# Shaping a minibinder to a dehydratase's strand edge and helical surface

A protein that covers the edge of a β-strand must supply hydrogen-bond partners for backbone groups that could otherwise bond with water. Next to that edge, it may also have to fit greasy side chains without stranding a buried charge. This site on 3-hydroxyacyl-ACP dehydratase from Flavobacteriaceae poses both problems, with a strand edge lying beside helices and loops of mixed polarity.

Target sequence: MKIPITNLADLKKLLPHREPMMMVDSLLDFSEGKATVGFTILKDNLFVANNEFSETGLIEHMAQAAALYTGYKNYADNLPAKEGFIASIKTVSIQHLPKVNAYLKTEVAIVYELMHLTTVKLSIFNGNFEIANAEMNLMLNVS

Starting minibinder, 65 residues: HLEMSIDFPNLIPEPLAGLIVLLYLQGADPELIKFVERIGKQQYPDYKSIRVWEKDGDIYVEMER

Modelled complex:
């Protein structure tokens, strides 16, 4: 599986999310501790109303971008897929809601890892403008 | 324009993050809770049940295999 990953069948190998809850459509770049995730907002998306993608949609997208980083890292390391959980969503800042057909690029950065705790920073860009960011604390490899 | 932070009272499955946040922002209306539970079951078909409820302003999620 070669980056950029834009094929839906390949994305489904990396993520547990399925329609109508898929809020990412590409893995554009990956390196240890960071990734770039793409998403085009379609009119029929669950979180679209009045031609806008909602705050909760942006938060879901950020959570899925973090999950896509983890899914690809496990794949690249020949590790099994593992369930991820969110303990907290911190410092969410949403400045602007994107419209239908906007192409989002989201930067994922690992801030801290210790045992099963992973802290990630997420930054959503529409063009050159950062429209939202958040920090999430994930519990990975928990049963 | 939104700024927020949430410490969840228990762990939230990643596929439900946006919907659980929706319950915090819009309120935990029983019909919306049932919708979130239905979506959760759809995303986690191997779980026997997924239960969502509100208590004292927090949203709880319980999943049973």
């Amino acid at each position: 599986m070669k980056i950029p990953i834009t094929n839906l069948a390949d994305l489904k190998k990396l993520l547990p999310h399925r329609e109508p809850m898929m809020m990412v459509d590409s893995l554009l770049d990956f390196s240890e501790g960071k990734a770039t995730v793409g998403f085009t907002i379609l009119k029929d998306n669950l979180f679209v109303a009045n031609n806008e993608f909602s705050e909760t949609g942006l938060i879901e997208h950020m959570a899925q971008a973090a999950a896509l980083y983890t899914g690809y890292k496990n794949y690249a390391d020949n590790l099994p897929a593992k369930e991820g959980f969110i303990a907290s969503i911190k410092t969410v800042s949403i400045q602007h809601l994107p419209k239908v057909n906007a192409y989002l690029k989201t930067e994922v950065a690992i801030v801290y890892e210790l045992m099963h705790l992973t802290t990630v920073k997420l930054s959503i860009f529409n063009g050159n403008f950062e429209i939202a960011n958040a920090e999430m604390n994930l519990m990975l490899n928990v049963s | 324009h939104l700024e927020m932070s949430i410490d969840f009272p228990n762990l939230i499955p990643e596929p439900l993050a946006g919907l659980i946040v929706l319950l915090y922002l819009q309120g935990a209306d029983p019909e919306l809770i049932k919708f979130v539970e239905r979506i959760g079951k759809q995303q986690y078909p191997d779980y026997k049940s997924i239960r969502v409820w509100e208590k004292d302003g927090d949203i709880y999620v319980e999943m049973e295999r």

Every structure here is a prediction, and every outcome is computed from those structures, not measured. Each mutant carries one substitution in the running best, and replaces it only by ranking higher.

## Mutant 1: proline 13 to leucine

The binder's Pro13, in the loop before its first helix, rests on the target's Phe85. What happens with leucine there?

Result: Predicted affinity falls sharply, and the model finds no reliable placement for the binder. Leucine is also hydrophobic, so the missing ingredient may be proline's ring, which restrains the backbone.

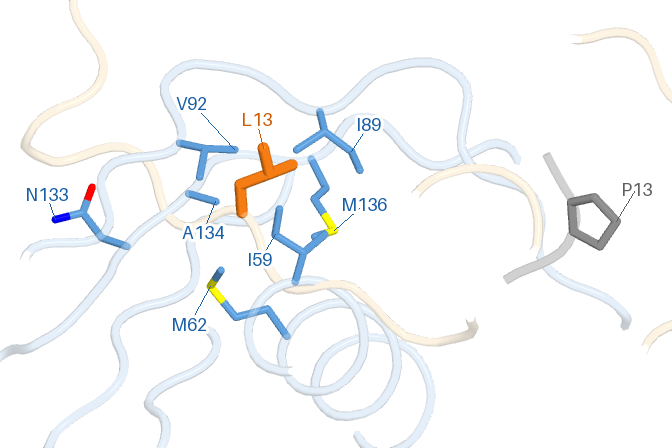
Proline 13 to leucine, overlaid on the earlier design's pose, with the old side chain gray, the new one orange and target residues including Ile59, Ile89 and Val92 blue. These views use one predicted model apiece and draw its polar contacts as dashes; the text counts only contacts that most of the models share.

## Mutant 2: leucine 19 to arginine

Leu19, on the binder's first helix, lies against the target's Met21 and Phe47. How does arginine fare in its place?

Result: The mutant ranks far lower, with no dependable docked structure. This patch probably needs a fitted hydrocarbon side chain, and a long, charged one is a poor match.

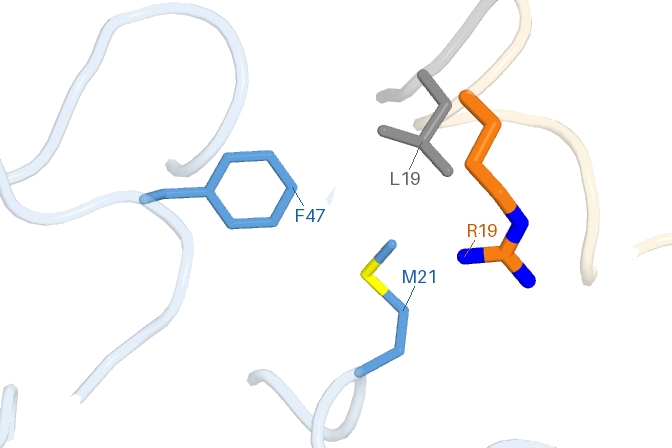
Leucine 19 to arginine, with the target's Met21 and Phe47.

## Mutant 3: methionine 4 to phenylalanine

Met4, in the binder's first strand, packs against the target's Val92 and pairs with its backbone. What does an aromatic ring do here?

Result: Predicted affinity holds about level, so the substitution is not kept. Phe4 preserves both interactions and also reaches the target's Ile59. There seems to be room for a ring, but no reward for it.

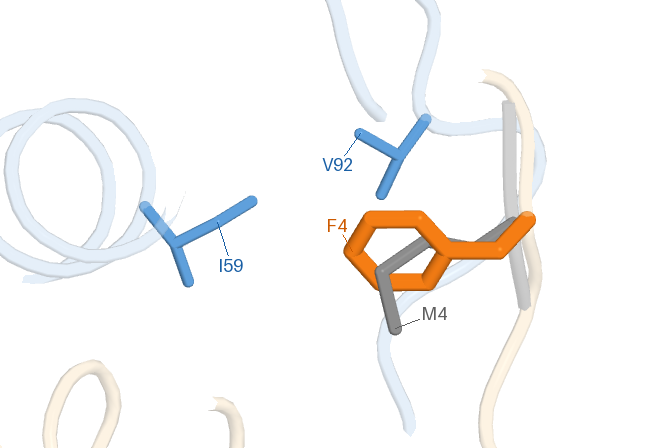
Methionine 4 to phenylalanine, with the target's Ile59 and Val92.

## Mutant 4: serine 5 to proline

The binder's Ser5, just past that strand, touches the target's Lys90 and hydrogen-bonds to the backbone of its Thr91. How does proline compare?

Result: The ranking hardly moves, and serine stays. Pro5 only grazes the target's Ile89 and Lys90, and the binder's Met4 loses its backbone bond to the target's Val92. The contacts do not explain why these losses cost so little.

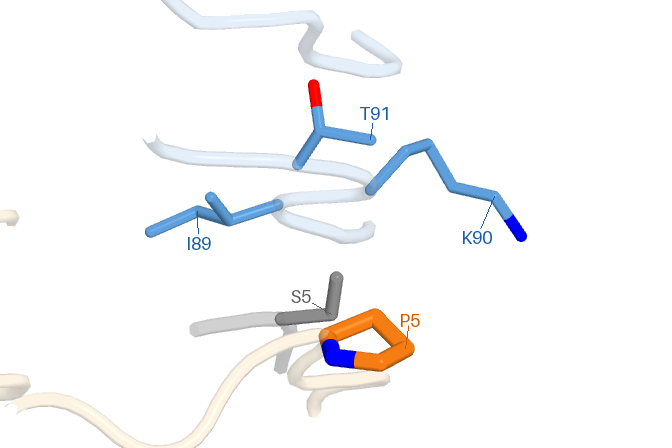
Serine 5 to proline, with the target's Ile89, Lys90 and Thr91.

## Mutant 5: leucine 19 to alanine

The binder's Leu19 covers the target's Met21 and Phe47. What follows from trimming it to a methyl group?

Result: Predicted affinity drops steeply. Ala19 reaches neither residue and merely brushes the target's Glu60, which loses its hydrogen bond from the binder's Ala17 backbone. Taken with arginine, this suggests that the position needs both bulk and nonpolar character.

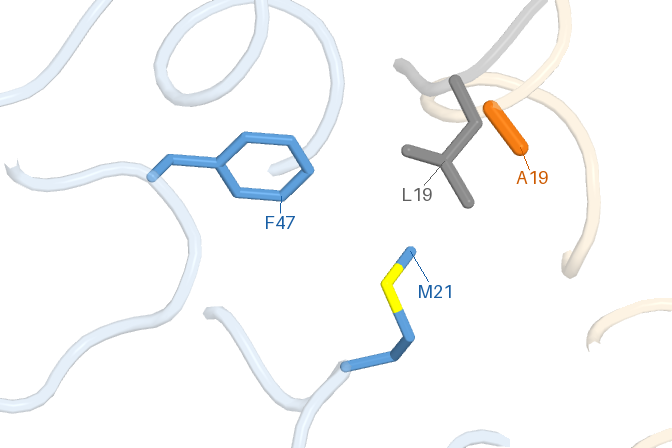
Leucine 19 to alanine, with the target's Met21 and Phe47.

## Mutant 6: isoleucine 12 to aspartate

The binder's loop residue Ile12 forms a backbone hydrogen bond with the target's Ile86. What is the effect of an acidic side chain?

Result: This mutant ranks much lower, and its position on the target becomes uncertain. Although the bond uses main-chain atoms, isoleucine's particular shape may hold the loop where that bond can form.

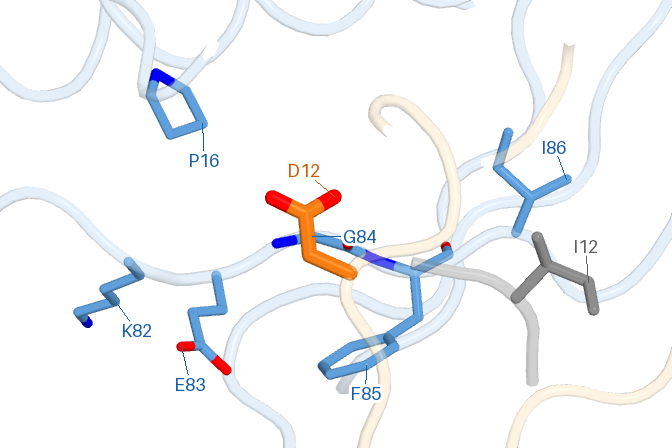
Isoleucine 12 to aspartate, overlaid on the earlier design's pose, with target residues including Gly84, Phe85 and Ile86.

## Mutant 7: phenylalanine 8 to methionine

Phe8, in the same binder loop, spreads across the target's Ile86, Ala87, Ser88 and Ile89 and bonds to the Ala87 backbone. How does flexible methionine perform?

Result: The fall in predicted affinity is large. Met8 keeps the backbone bond and touches the target's Ala87 and Ile89, but lets go of Ile86 and Ser88. A broad, flat ring probably covers this stretch better than an aliphatic chain.

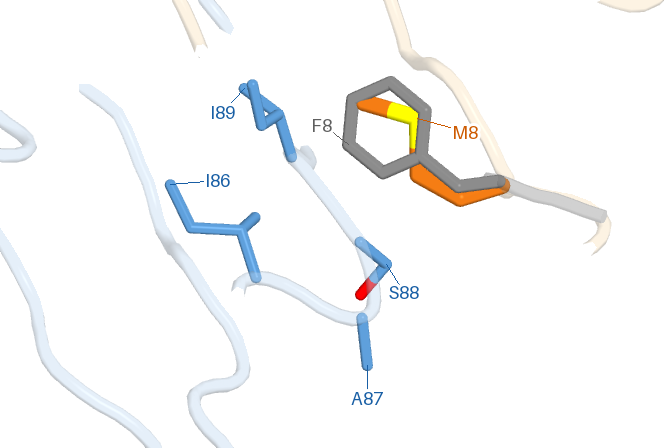
Phenylalanine 8 to methionine, with the target's Ile86, Ala87, Ser88 and Ile89.

## Mutant 8: methionine 4 to leucine

The binder's Met4 meets the target's Val92 through both side chain and backbone. What does branched leucine make of the spot?

Result: Predicted affinity rises, and this mutant becomes the running best. Leu4 has the same partner, so the contacts offer no clear explanation. Perhaps leucine fits more snugly than either flexible methionine or bulky phenylalanine.

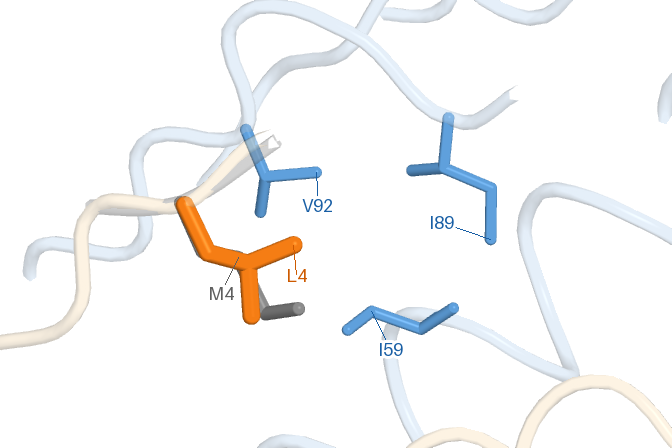
Methionine 4 to leucine, with the target's Ile59, Ile89 and Val92.

## Mutant 9: glutamine 43 to alanine

Gln43, on the binder's second helix, hydrogen-bonds to the backbone of the target's Arg18 and touches its Met21. What changes when it shrinks to alanine?

Result: The mutant ranks higher and takes over as the running best. Ala43 still touches the target's Met21 and bonds to Arg18 backbone to backbone. The binder's Leu19 and Tyr44 gain contacts with the target's Leu46 and His17, respectively, while binder Ser5 loses its bond to target Thr91. The smaller side chain may let the helix settle closer.

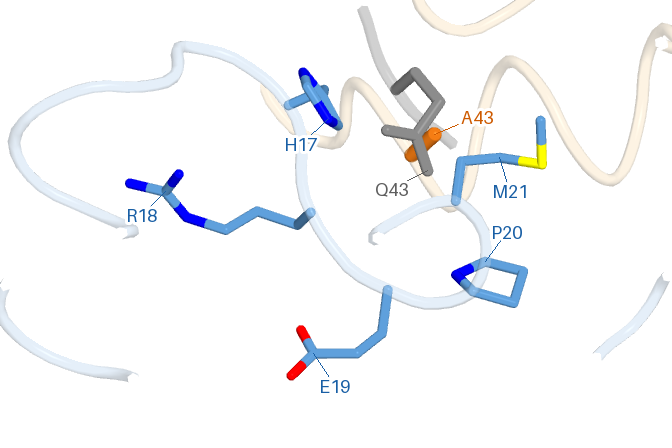
Glutamine 43 to alanine, with the target's loop from His17 to Met21.

## Mutant 10: isoleucine 12 to leucine

The binder's Ile12 pairs with the backbone of the target's Ile86. How does its isomer, leucine, behave?

Result: Predicted affinity falls a long way. The bond survives, but binder His1 loses a backbone bond to target Ile94, and binder Leu19 leaves target Leu46. Both leucine and aspartate lack isoleucine's branch at the β-carbon, which may help set the loop's shape.

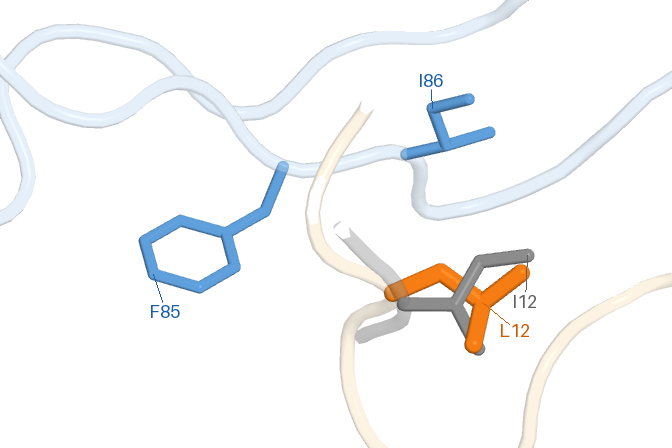
Isoleucine 12 to leucine, with the target's Phe85 and Ile86.

## Mutant 11: glycine 18 to valine

Gly18, in the binder's first helix, offers a backbone hydrogen bond to the target's Glu60. What comes of adding a side chain?

Result: The design ranks far below the running best. Val18 keeps the bond and packs against the target's Met21, Phe47, Thr56 and Glu60. However, binder Ala17 loses its bond to Glu60, and binder Glu14 and Pro15 slip off target Ala67 and His17, respectively. Valine probably wedges the helix out of position, despite the contacts it adds.

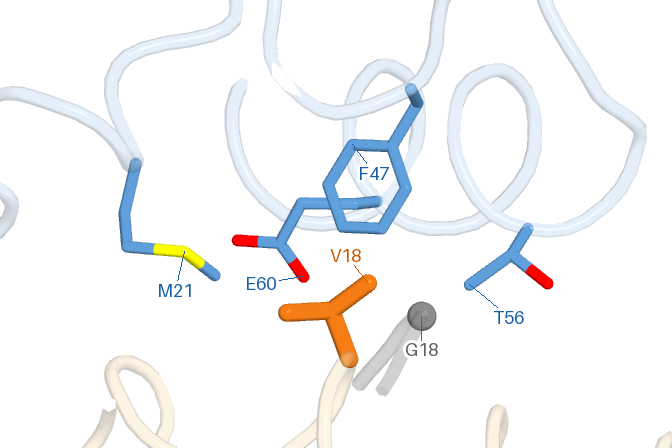
Glycine 18 to valine, with the target's Met21, Phe47, Thr56 and Glu60.

## Mutant 12: leucine 25 to isoleucine

Farther along that helix, the binder's Leu25 only skims the target's Thr56. How does isoleucine compare?

Result: Predicted affinity is much weaker. Ile25 skims the same residue, but binder Val21 loses target Thr56, and binder Leu19 and Phe35 both lose target Leu46. The effect looks indirect: β-branching suits helices less well and may disturb the binder's own packing.

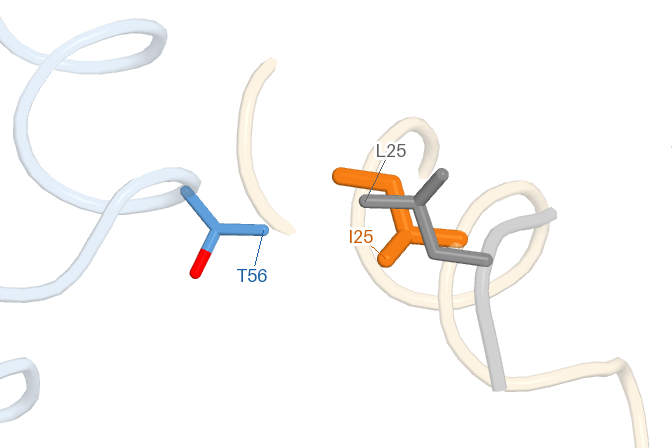
Leucine 25 to isoleucine, with the target's Thr56.

## Mutant 13: glutamate 14 to arginine

Glu14 begins the binder's first helix, touching the target's Ala67, Gly84, Phe85 and Ile86 and bonding to the Gly84 backbone. What does reversing its charge do?

Result: The mutant ranks lower. Arg14 finds a hydrogen bond to the target's Thr70, but gives up the Gly84 bond and the Phe85 contact. Binder His1 and Leu19 also lose their links to target Ile94 and Leu46, respectively. The new bond apparently cannot repay the disturbance.

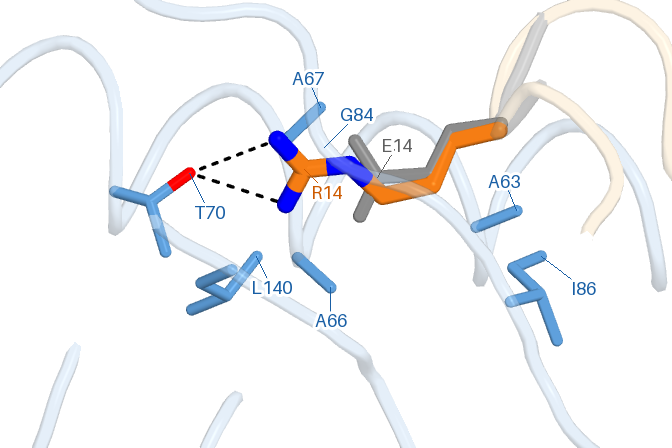
Glutamate 14 to arginine, with target residues including Ala67, Thr70, Gly84 and Ile86.

## Mutant 14: proline 13 to aspartate

The binder's Pro13 leans on the target's Phe85. How does a short, charged residue fare there?

Result: Predicted affinity plunges, and no trustworthy complex emerges. Greasy leucine and charged aspartate give the same outcome, which points to proline's geometry as the likely requirement.

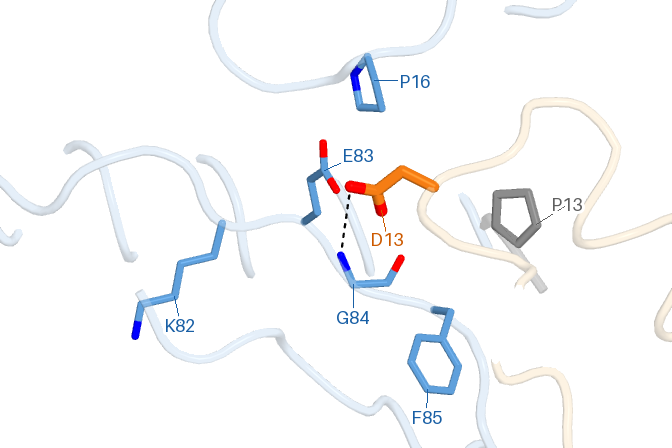
Proline 13 to aspartate, with target residues including Glu83, Gly84 and Phe85.

## Mutant 15: proline 15 to aspartate

Pro15, in the opening turn of the binder's first helix, packs against the target's His17. What happens with aspartate beside that histidine?

Result: The ranking falls heavily. Asp15 touches and hydrogen-bonds to the target's His17, and binder Ser5 regains its bond to target Thr91. Yet the binder's His1, Pro13 and Leu19 lose their links to the target's Ile94, Phe85 and Leu46, respectively. Proline's rigidity may matter more than a polar partner for the histidine.

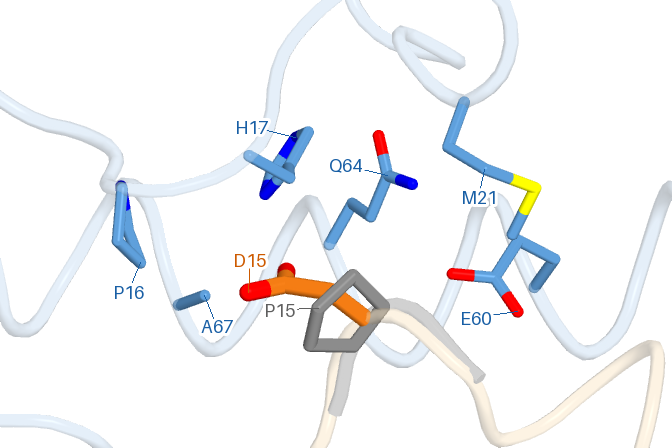
Proline 15 to aspartate, with target residues including Pro16, His17 and Glu60.

## Mutant 16: alanine 17 to isoleucine

The binder's Ala17, also in the first helix, hydrogen-bonds through its backbone to the target's Glu60. What does a larger, branched side chain bring?

Result: Predicted affinity rises, making this the new running best. Ile17 keeps the bond and packs against the target's Ile59, Glu60, Ile86 and Ile89. Binder Leu4 and Ser5 now engage target Ile89 and binder Glu3 reaches target Ser93, although the salt bridge from binder Asp7 to target Lys90 disappears. Isoleucine probably fills a hydrophobic hollow between the target's helix and strand.

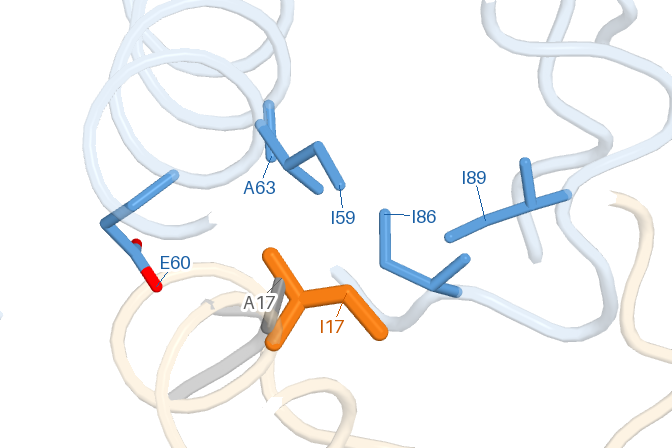
Alanine 17 to isoleucine, with the target's Ile59, Glu60, Ala63, Ile86 and Ile89.

## Mutant 17: phenylalanine 8 to leucine

The binder's Phe8 spans the target's Ile86 through Ile89 and pairs with the Ala87 backbone. How does leucine handle that surface?

Result: This mutant ranks below the running best. Leu8 retains the target's Ile86, Ala87 and Ser88 but loses the backbone bond, and neither it nor binder Leu4 packs on target Ile89. Like methionine, leucine seems unable to match the ring's coverage.

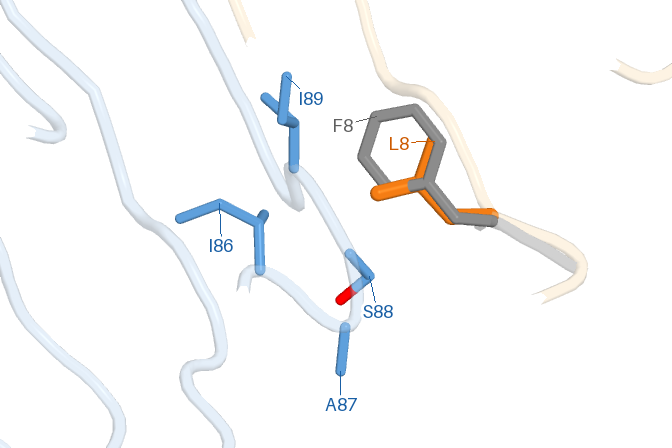
Phenylalanine 8 to leucine, with the target's Ile86, Ala87, Ser88 and Ile89.

## Mutant 18: glutamine 42 to phenylalanine

Gln42, on the binder's second helix, sits against the target's Pro20. What happens when an aromatic ring meets that proline?

Result: A large drop in predicted affinity follows. Phe42 still touches the target's Pro20, but binder Ile39 no longer does, and binder Ala43 loses its backbone bond to target Arg18. The ring may prop the helix away from the target's loop.

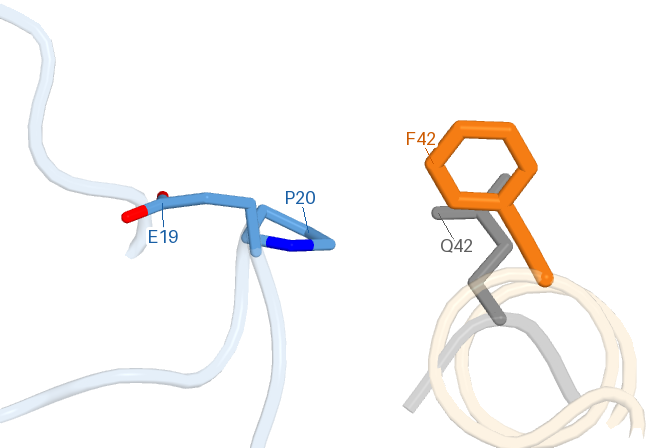
Glutamine 42 to phenylalanine, with the target's Glu19 and Pro20.

## Mutant 19: serine 5 to valine

The binder's Ser5 now hydrogen-bonds to the backbone of the target's Ile89 and Lys90. What is the effect of valine?

Result: Predicted affinity falls. Val5 packs against the target's Lys90 without those bonds, and binder Ile17 loses target Ile89. Proline also lacks a hydroxyl yet made little difference in the starting design, so the cost may lie in valine's shape or in the changed surroundings.

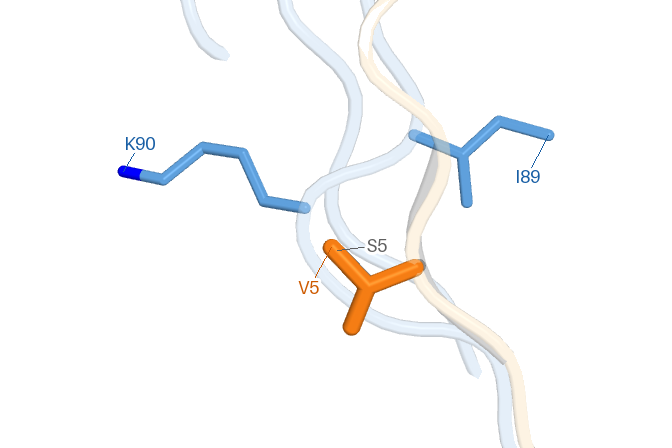
Serine 5 to valine, with the target's Ile89 and Lys90.

## The design that emerges

The best design overall carries methionine 4 to leucine, glutamine 43 to alanine and alanine 17 to isoleucine. It ranks far above the start, and its interface is predicted with confidence.

Final sequence: HLELSIDFPNLIPEPLIGLIVLLYLQGADPELIKFVERIGKQAYPDYKSIRVWEKDGDIYVEMER

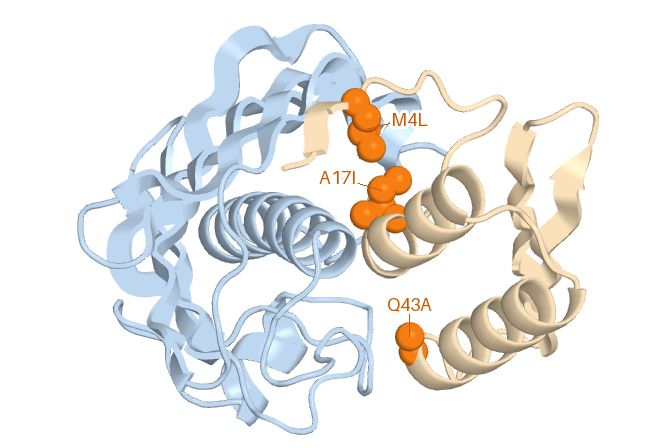
The whole final complex, with the target pale blue, the binder pale orange and the side chains that differ from the start as orange spheres.

## What this target wants from a binder

The predictions favor an extended binder segment that pairs with the target's backbone from Gly84 to Ile94. Along it, they prefer leucine at binder position 4 against the target's Val92, serine over valine at 5, and an aromatic ring at 8 across the target's Ile86 to Ile89. The binder's Ile12, Pro13, Glu14 and Pro15 outrank every replacement tried, probably because they shape the approach to the first helix.

On that helix, the models favor isoleucine at 17 among the target's isoleucines, glycine at 18 beside the target's Glu60, and leucine at 19 on its Met21 and Phe47. Leucine is also preferred to isoleucine at binder position 25. On the second helix, glutamine at 42 and a small alanine at 43 suit the target's loop from Arg18 to Met21.

The predictions disfavor bulk at binder positions 18 and 42, charge or a tiny side chain at 19, and the loss of either proline at 13 or 15. They also caution against trusting a new hydrogen bond or a swap between isomers on its own: added contact is favored here when the surrounding backbone pairing and packing stay in place.